# Fitting a nanobody to an OmpA-like domain

The target is a bacterial OmpA-like domain-containing protein, with this sequence: MMLAAQAVHFDYDSAEVRPTDTVRMELVARYLNAQPTFYLLVEGHCDERGTEQYNLTLGQRRAQSVRDALMKFGISPERVQTISYGEKVPVIASSDEVSYEENRRGEFVVYRPTEATSPAPTPVIVP

The starting binder is this nanobody: EVQLLESGGGLVQPGGSLRLSCAASGRTFRITSMGWFRQAPGKGREFVATINLIRGVTYYGDSVKGRFTISRDNSKNTAYLQMNSLRAEDTAVYYCAAAATFSGNYNDPGGYDYWGQGTQVTVSS

Folding the sequences together gives this model.
Amino acid sequence: MMLAAQAVHFDYDSAEVRPTDTVRMELVARYLNAQPTFYLLVEGHCDERGTEQYNLTLGQRRAQSVRDALMKFGISPERVQTISYGEKVPVIASSDEVSYEENRRGEFVVYRPTEATSPAPTPVIVP
Amino acid sequence: EVQLLESGGGLVQPGGSLRLSCAASGRTFRITSMGWFRQAPGKGREFVATINLIRGVTYYGDSVKGRFTISRDNSKNTAYLQMNSLRAEDTAVYYCAAAATFSGNYNDPGGYDYWGQGTQVTVSS
């Protein structure tokens, strides 16, 4: 299940985590520290500009940058996984700057390891 | 670790159908994607299809679009490949693959961390 309202966003063609998103990542890290059996998936996304392969790579770099930032808050690397969707999962499927900004993002999906193999539902954290 | 076990391969006539299954076991909470690659004699591994286990997003190789459908049953840790309208060119060993999360390269074998042993699909009249 995704952590609603905790997505971080990126500038055009950048994988650098914005300083203004540090608060969001600290909240995610505190949640994971309070739930030591939980794992996190960071999903990287891009707006539609560029090739599919370029955006798959950029989305992966974005997800990795978020993972690296979370490790600075003491989260073990083994607890954070990354994946990229490139431009294939937009929040807003429009070709304007507001839509591009919303789509350039890293989202968080929290897992609880269970006997079942799918990600377990987790409480939604609203800042 | 994750172990993958393919089943459902066999001999089929052109135009026929087969359904492949790939069951995952072990530390399966670590995988986020499952997919299929195939290798014909004398050729490299070719991407067939992949599915994201979280959002259900699917990707297909150009040679199989419209004929093959990948799906999942997360309660059974299993991915399925429904292969319809089979052709002689589809003859290959089909390998199940799974990725732990570091792959943005869903169509590259190097983006997958776990592999099955393969199942033979032969399309012959």

Residues are numbered sequentially along each chain, without an antibody numbering scheme. Every structure and every verdict on binding here comes from computation rather than measurement.

The site centres on a face of the target's β-sheet, which includes Y39, L41, E43, Q81, I83, E107, V109 and Y111. Beside it lie a loop carrying Y85, K88 and V89, and a helix carrying Q53, L56, T57 and Q60. Initially, the binder's CDR1 sits near target Y39 and Q81, CDR2 covers the Y85 loop and adjoining sheet, and CDR3 reaches the helix. Each design is made from the running best and compared with it.

## 1. R55I/N105R/Y106S

The R55I/N105R/Y106S variant is thought to leave the binder far less able to bind the target.

In the starting design, CDR2's R55 forms salt bridges with target E43 and E107 and lies against Y85 and V89. In CDR3, N105 hydrogen-bonds to target Q53, and Y106 rests on L56. Isoleucine cannot pair with acids, and serine offers little surface to a leucine. Either loss could matter, but the variant has no reliable pose and the effects cannot be separated. The starting design remains the running best.

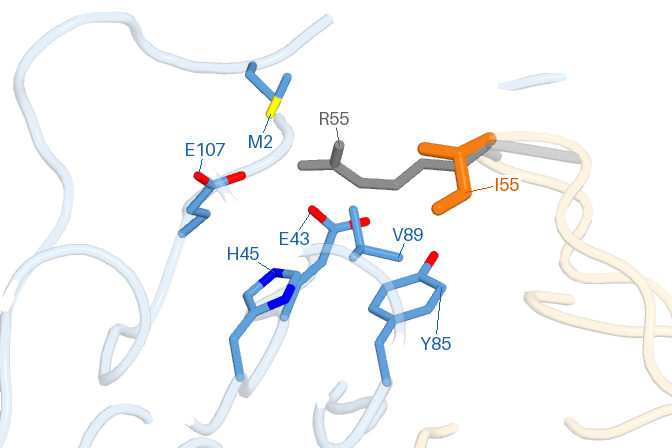
R55I is overlaid on the earlier pose near target E43, Y85 and E107, with the old side chain gray, the new one orange and target residues blue. Here and below, any dashes link polar atoms that lie close in one sampled model; only those that persist from model to model count as bonds in the text.

## 2. T32Q/I54S/Y106E

For T32Q/I54S/Y106E versus the running best, the prediction is that the variant binds more weakly.

Binder T32, in CDR1, only grazes target L41, Q81 and I83. Binder I54 and Y106 meet target L41 and L56, respectively. Putting polar groups opposite both leucines plausibly weakens hydrophobic packing, though the model finds no dependable pose to confirm this. The replacements are dropped.

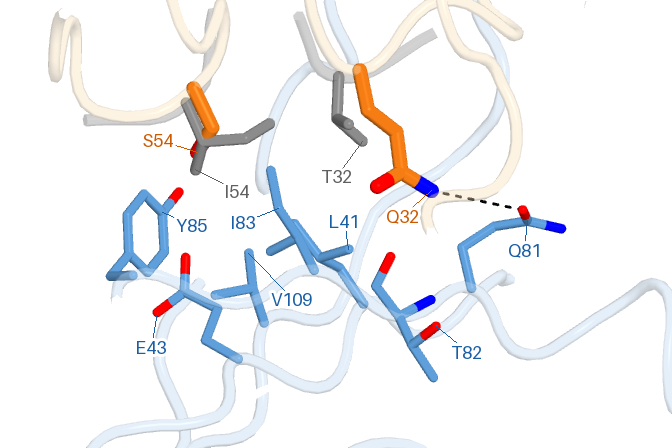
I54S and T32Q are shown with target L41, Q81 and I83.

## 3. S33R/Y59S/T101K

S33R/Y59S/T101K is evaluated for its effect on binding, and the computed call is unfavorable.

Binder S33 brushes target I83, Y59 in CDR2 lies along target K88, and T101 in CDR3 touches target T82. The design puts long, positive side chains in place of two small ones and removes the ring beside K88. Its placement is too uncertain to show which change matters, and none is kept.

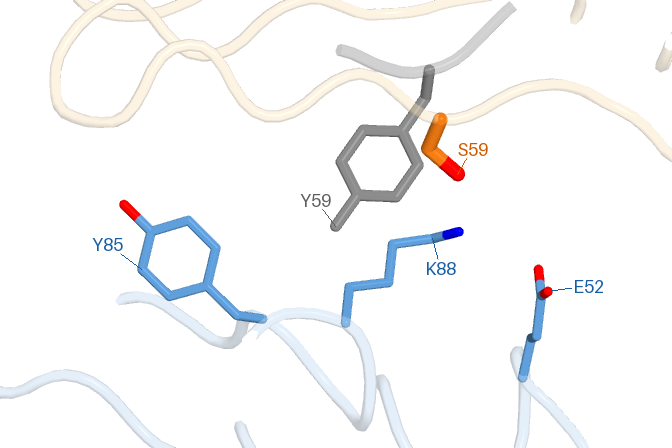
Y59S is shown with target E52, Y85 and K88.

## 4. G26Q/F29W/I54L

If the binder undergoes G26Q/F29W/I54L, its complex with the target is predicted to form more readily.

In CDR1, F29 contacts target Y39 and P113. The larger W29 spreads across Y39, R79, V80, Q81 and Y111, and its backbone hydrogen-bonds to that of target A116. Binder position 54 stays hydrophobic but shifts from target L41 to V109, while binder T32 settles against target I83. Position 26 makes no lasting contact before or after. Better surface coverage may explain the gain, but no single replacement can take the credit. All three enter the running best.

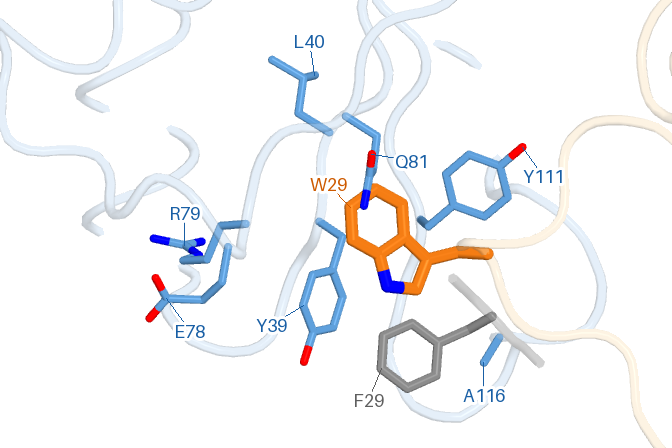
F29W is shown with target Y39, R79, Q81, Y111 and A116.

## 5. N52L

The N52L variant is compared with the running best, and its predicted binding is judged better.

In CDR2, N52 touches target Y85 and hydrogen-bonds to it. Leucine gives up that bond, keeps the contact and also reaches target I83. An isoleucine and an aromatic ring make a largely nonpolar patch, so covering it is probably worth more than a hydrogen bond that water could also supply. L52 is carried forward.

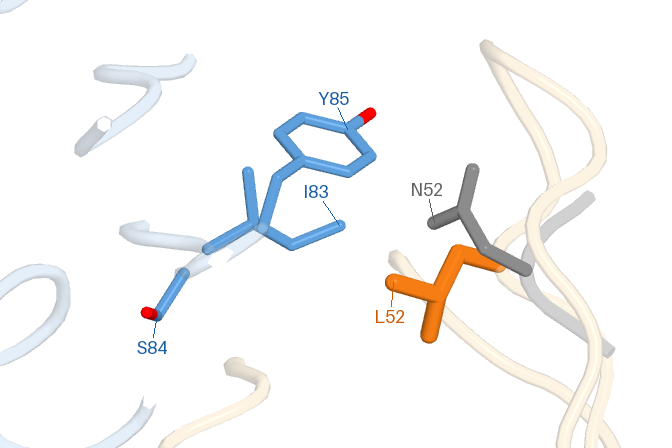
N52L is shown with target I83, S84 and Y85.

## 6. T32Y

The T32Y variant is likely to bind the target about as well as the running best.

Binder position 32 trades target I83 for Q81, and CDR3's F102 picks up target L56, Q60 and S84. Meanwhile, binder L52, L54 and R55 lose their contacts with target I83, V109 and V89, respectively. The gains and losses appear to cancel, and T32 stays.

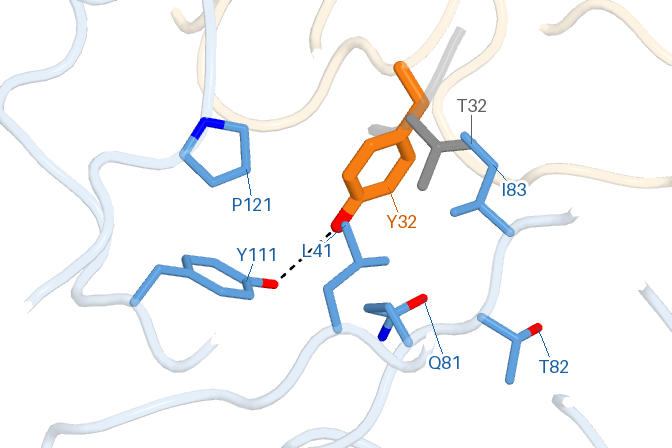
T32Y is shown with target L41, Q81 and I83.

## 7. W29H

The W29H variant is thought to leave the binder about equally able to bind the target.

Here binder W29 rests on target Y39 and Y111, whereas histidine only skims Q81. Binder T32 also loses target I83. Elsewhere, binder R30 and framework residue N77 reach target P121 and P119, and the backbone of binder A100 hydrogen-bonds to target Q81. These contacts may compensate, suggesting that the large ring is dispensable. W29 is retained.

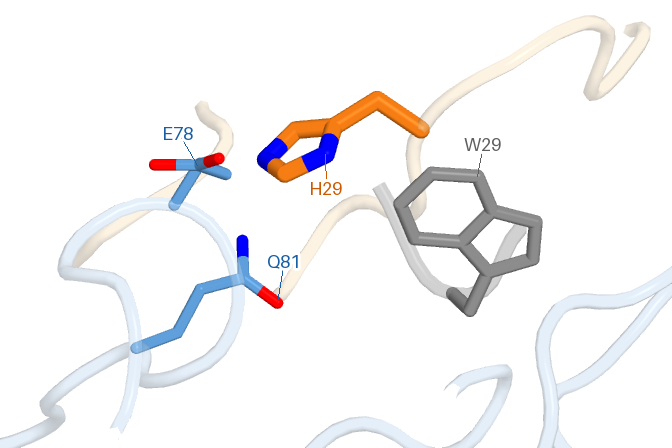
W29H is shown near target E78 and Q81, with the old binder overlaid on the new pose.

## 8. T101Q

For T101Q versus the running best, the model expects much the same binding.

Binder T101 now lies against target Q81. Glutamine preserves this contact and adds a hydrogen bond to target T82, while binder T32 and N74 lose target I83 and P119. A new hydrogen bond replaces bonds to water, so its net value can be small. T101 stays.

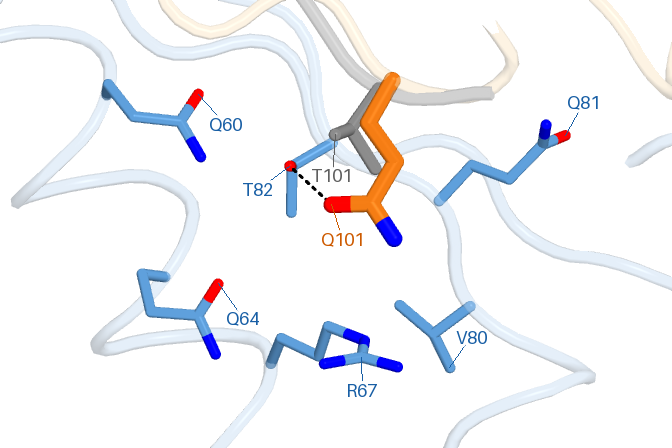
T101Q is shown with target Q81 and T82.

## 9. S103T

S103T is assessed for its effect on binding, and the predicted call is neutral.

Serine and threonine at this CDR3 position both touch target Q60, so the extra methyl group finds no new partner. The backbone of binder G104 gains a hydrogen bond to target Q53, and binder Y106 gains one to target E52, while T32 loses target I83. The changes yield no clear advantage, and S103 stays.

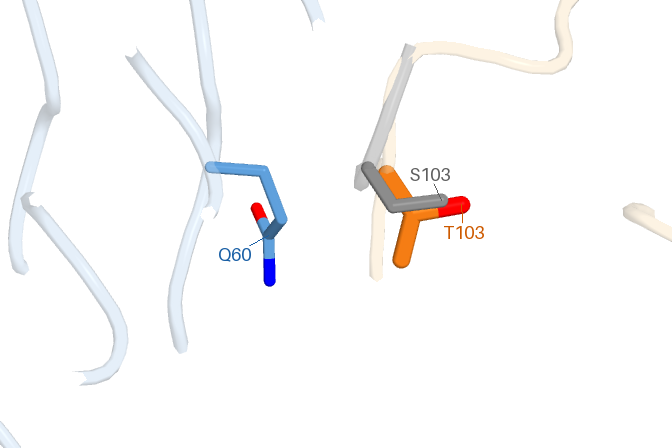
S103T is shown with target Q60.

## 10. L54K

If the binder undergoes L54K, the complex is expected to form less readily.

In this comparison, binder L54 contacts target V109 and P121, while lysine keeps only V109. Lysine's carbon chain can lie against a valine, but its charged tip is probably a poor match for these nonpolar surroundings. L54 remains.

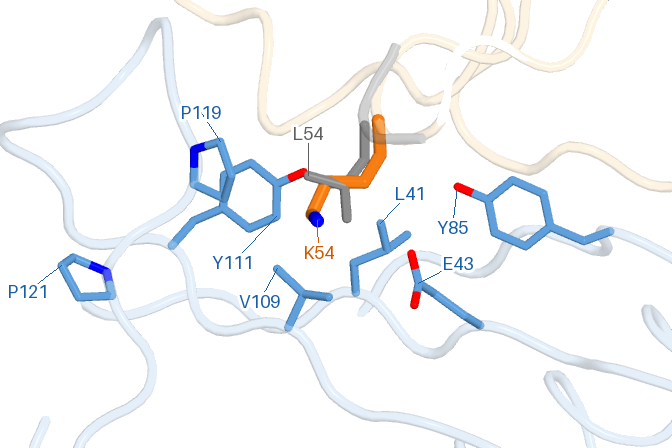
L54K is shown with target L41, V109 and P121.

## 11. G104L

Set against the running best, the G104L variant is predicted to bind better.

Lacking a side chain, CDR3's G104 makes only glancing contact with target Q53 and L56. Leucine fits against L56, T57 and Q60 on the helix, and binder F102 gains target L56, Q60 and S84. Binder T32, R55 and N74 lose their contacts with target I83, V89 and P119.

Leucine probably covers unused helix surface and may also steady the loop. The same F102 contacts appear in design 6 without a net benefit, which points toward L104's own packing as part of the explanation. This becomes the running best.

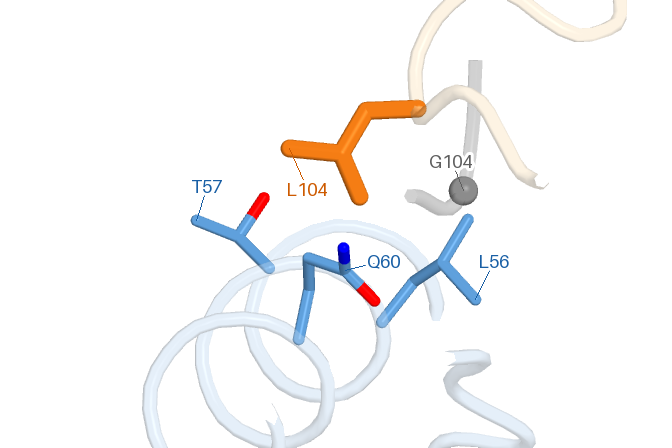
G104L is shown with target L56, T57 and Q60.

## 12. T32Y

With L104 now present, the T32Y variant is likely to bind about as avidly as the running best.

Binder T32 scarcely reaches target I83, while tyrosine lies against L41 and Q81. The ring is accommodated in both backgrounds, and the contacts do not explain why it adds nothing here. T32 stays.

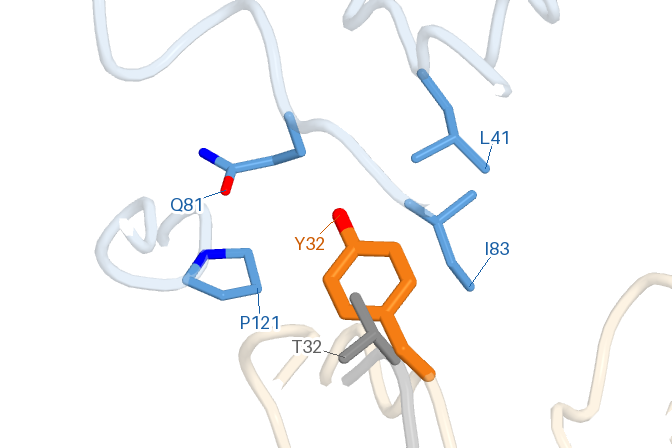
T32Y is shown with target L41, Q81, I83 and P121.

## 13. R55H

The R55H variant is thought to leave the binder less able to bind the target.

Binder R55 pairs with target E43 and E107 while leaning on Y85. Histidine touches Y85 and V89 and hydrogen-bonds to E43, but forms neither salt bridge. Being shorter and mostly uncharged at neutral pH, it probably cannot satisfy the two acids as arginine does. R55 is kept.

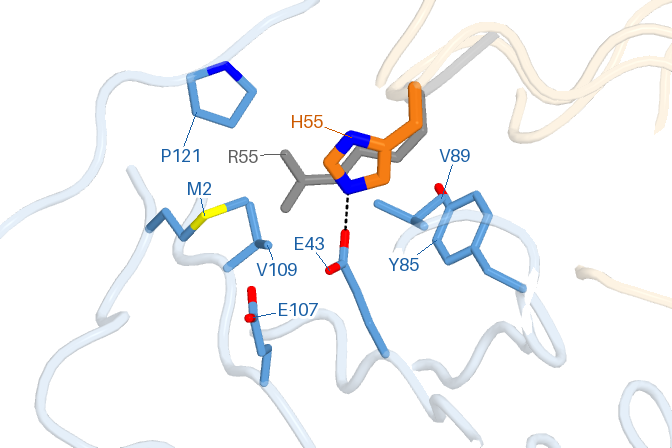
R55H is shown with target E43, Y85, V89 and E107.

## 14. R30Y

For R30Y versus the running best, predicted binding comes out about even.

In the running best, CDR1's R30 has no persistent target partner, and tyrosine only brushes target Q81. Exchanging a charge for a ring probably matters little at so peripheral a position. R30 stays.

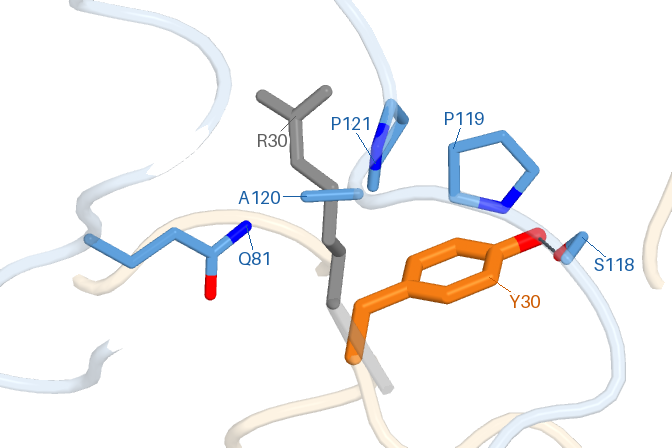
R30Y is shown with target Q81 and S118 through P121.

## 15. Y59V

Y59V is evaluated for its effect on binding, and the computed call is strongly unfavorable.

Binder Y59 lies along target K88, where its ring can shelter the lysine's carbon chain. Valine makes no stable contact, and the pose shifts. Binder W29 loses target Y111, F102 moves from target L56 and Q60 to L41 and Q81, and R55 gains packing against target E43. The size of the predicted loss may reflect this wider rearrangement. Y59 stays.

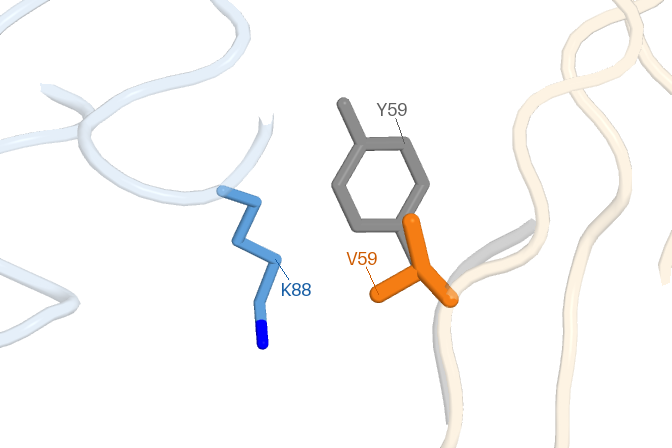
Y59V is shown near target K88, with the old binder overlaid on the new pose.

## 16. Y59Q

If the binder undergoes Y59Q, the complex is predicted to form about as readily.

Glutamine only grazes target L56 and K88, so the ring's contact with K88 cannot be essential. A longer side chain with a polar end may suit this spot better than short, branched valine, although the contacts do not fully explain the difference. Y59 is retained.

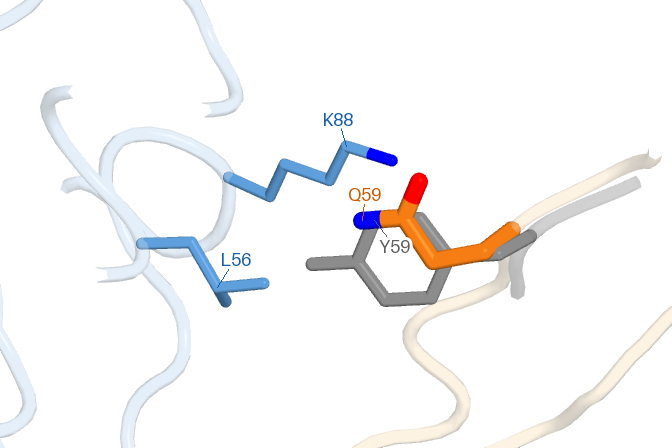
Y59Q is shown with target L56 and K88.

## 17. R30D/L54P/V57Y

The R30D/L54P/V57Y variant is compared with the running best, and its predicted binding is judged far worse.

Binder D30 just reaches target Q81, where R30 has no lasting contact. Position 54 moves from target V109 to L41, and Y57 touches target Y85 and K88 as V57 does. Binder W29 gains target R79 and V80, and R55 gains packing against target E43. However, K88 loses both its hydrogen bond to the backbone of binder T58 and its contact with Y59. Proline's rigidity or tyrosine's bulk could disturb CDR2, but neither is tested alone. All three replacements are dropped.

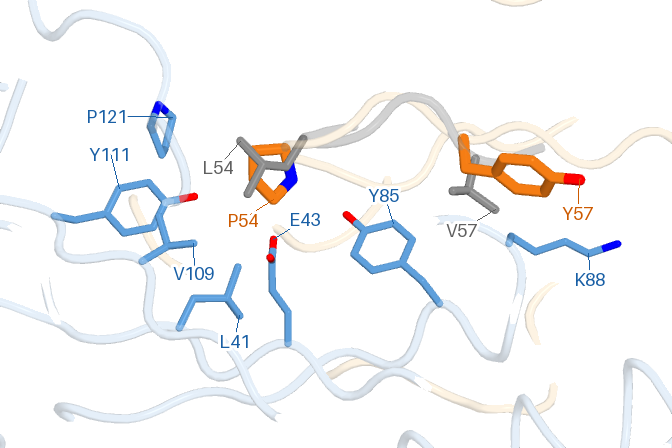
L54P and V57Y are shown with target L41, Y85, K88 and V109.

## 18. R30L/R55Y/L104Q

The R30L/R55Y/L104Q variant is likely to bind the target much less avidly than the running best.

Binder L30 only skims target Q81. Y55 touches target M2, E43, Y85 and V89 and hydrogen-bonds to E43, but lacks arginine's salt bridges. Q104 keeps target L56 and T57 but loses Q60, and binder F102 loses target Q60 and S84. New contacts from binder T32, Y59 and T101 to target L41, E52 and T82 apparently fail to compensate. Lost charge pairing and poorer helix packing could both contribute, and the running best is unchanged.

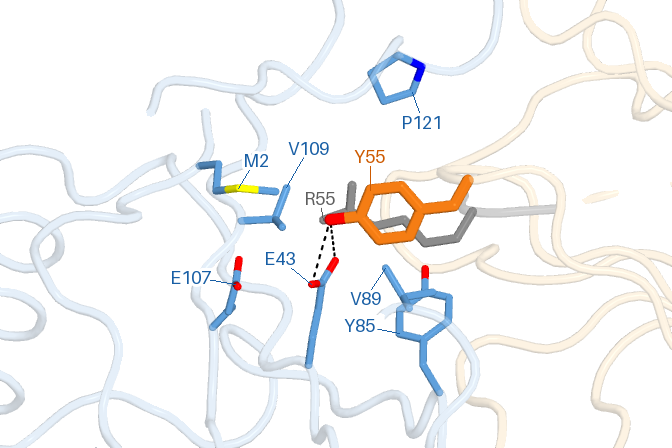
R55Y is shown with target M2, E43, Y85, V89 and E107.

## The resulting binder

The best design overall is design 11, which carries G26Q/F29W/N52L/I54L/G104L. It has a confidently modelled interface and is predicted to bind far better than the starting nanobody.

Its sequence is: EVQLLESGGGLVQPGGSLRLSCAASQRTWRITSMGWFRQAPGKGREFVATILLLRGVTYYGDSVKGRFTISRDNSKNTAYLQMNSLRAEDTAVYYCAAAATFSLNYNDPGGYDYWGQGTQVTVSS

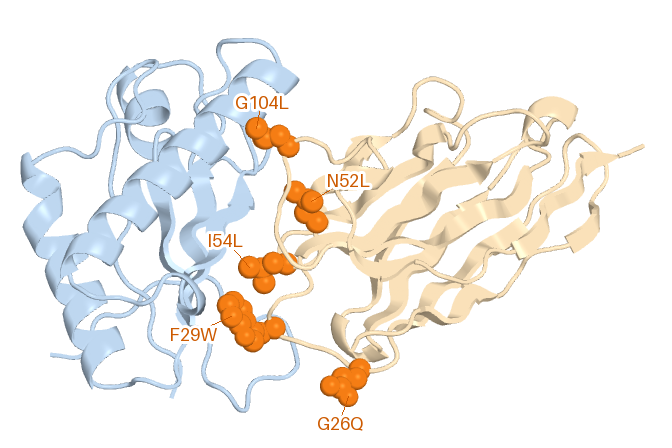
The final complex shows the target in pale blue and the binder in pale orange, with side chains that differ from the start as orange spheres.

## What this target wants from a binder

The predictions favor hydrophobic coverage of the sheet and helix, together with a well-placed positive charge. In CDR2, that means L52 over target I83 and Y85, L54 against target V109, and R55 pairing with target E43 and E107. Binder V57, the T58 backbone and Y59 meet target K88, with glutamine tolerated at 59.

In CDR3, the favored arrangement puts L104 against target L56, T57 and Q60. Beside it, F102 spans helix and sheet, and Y106 rests on target L56. In CDR1, W29 covers target Y39, Q81 and Y111, though histidine fares about as well. The single replacements tried at binder positions 30, 32, 101 and 103 make little predicted difference, even when they add contacts.

The predictions argue against removing the charge at binder position 55, or introducing lysine at 54 or valine at 59. Proline at 54 and polar replacements at 104 or 106 also warrant caution, although they appear only alongside other changes.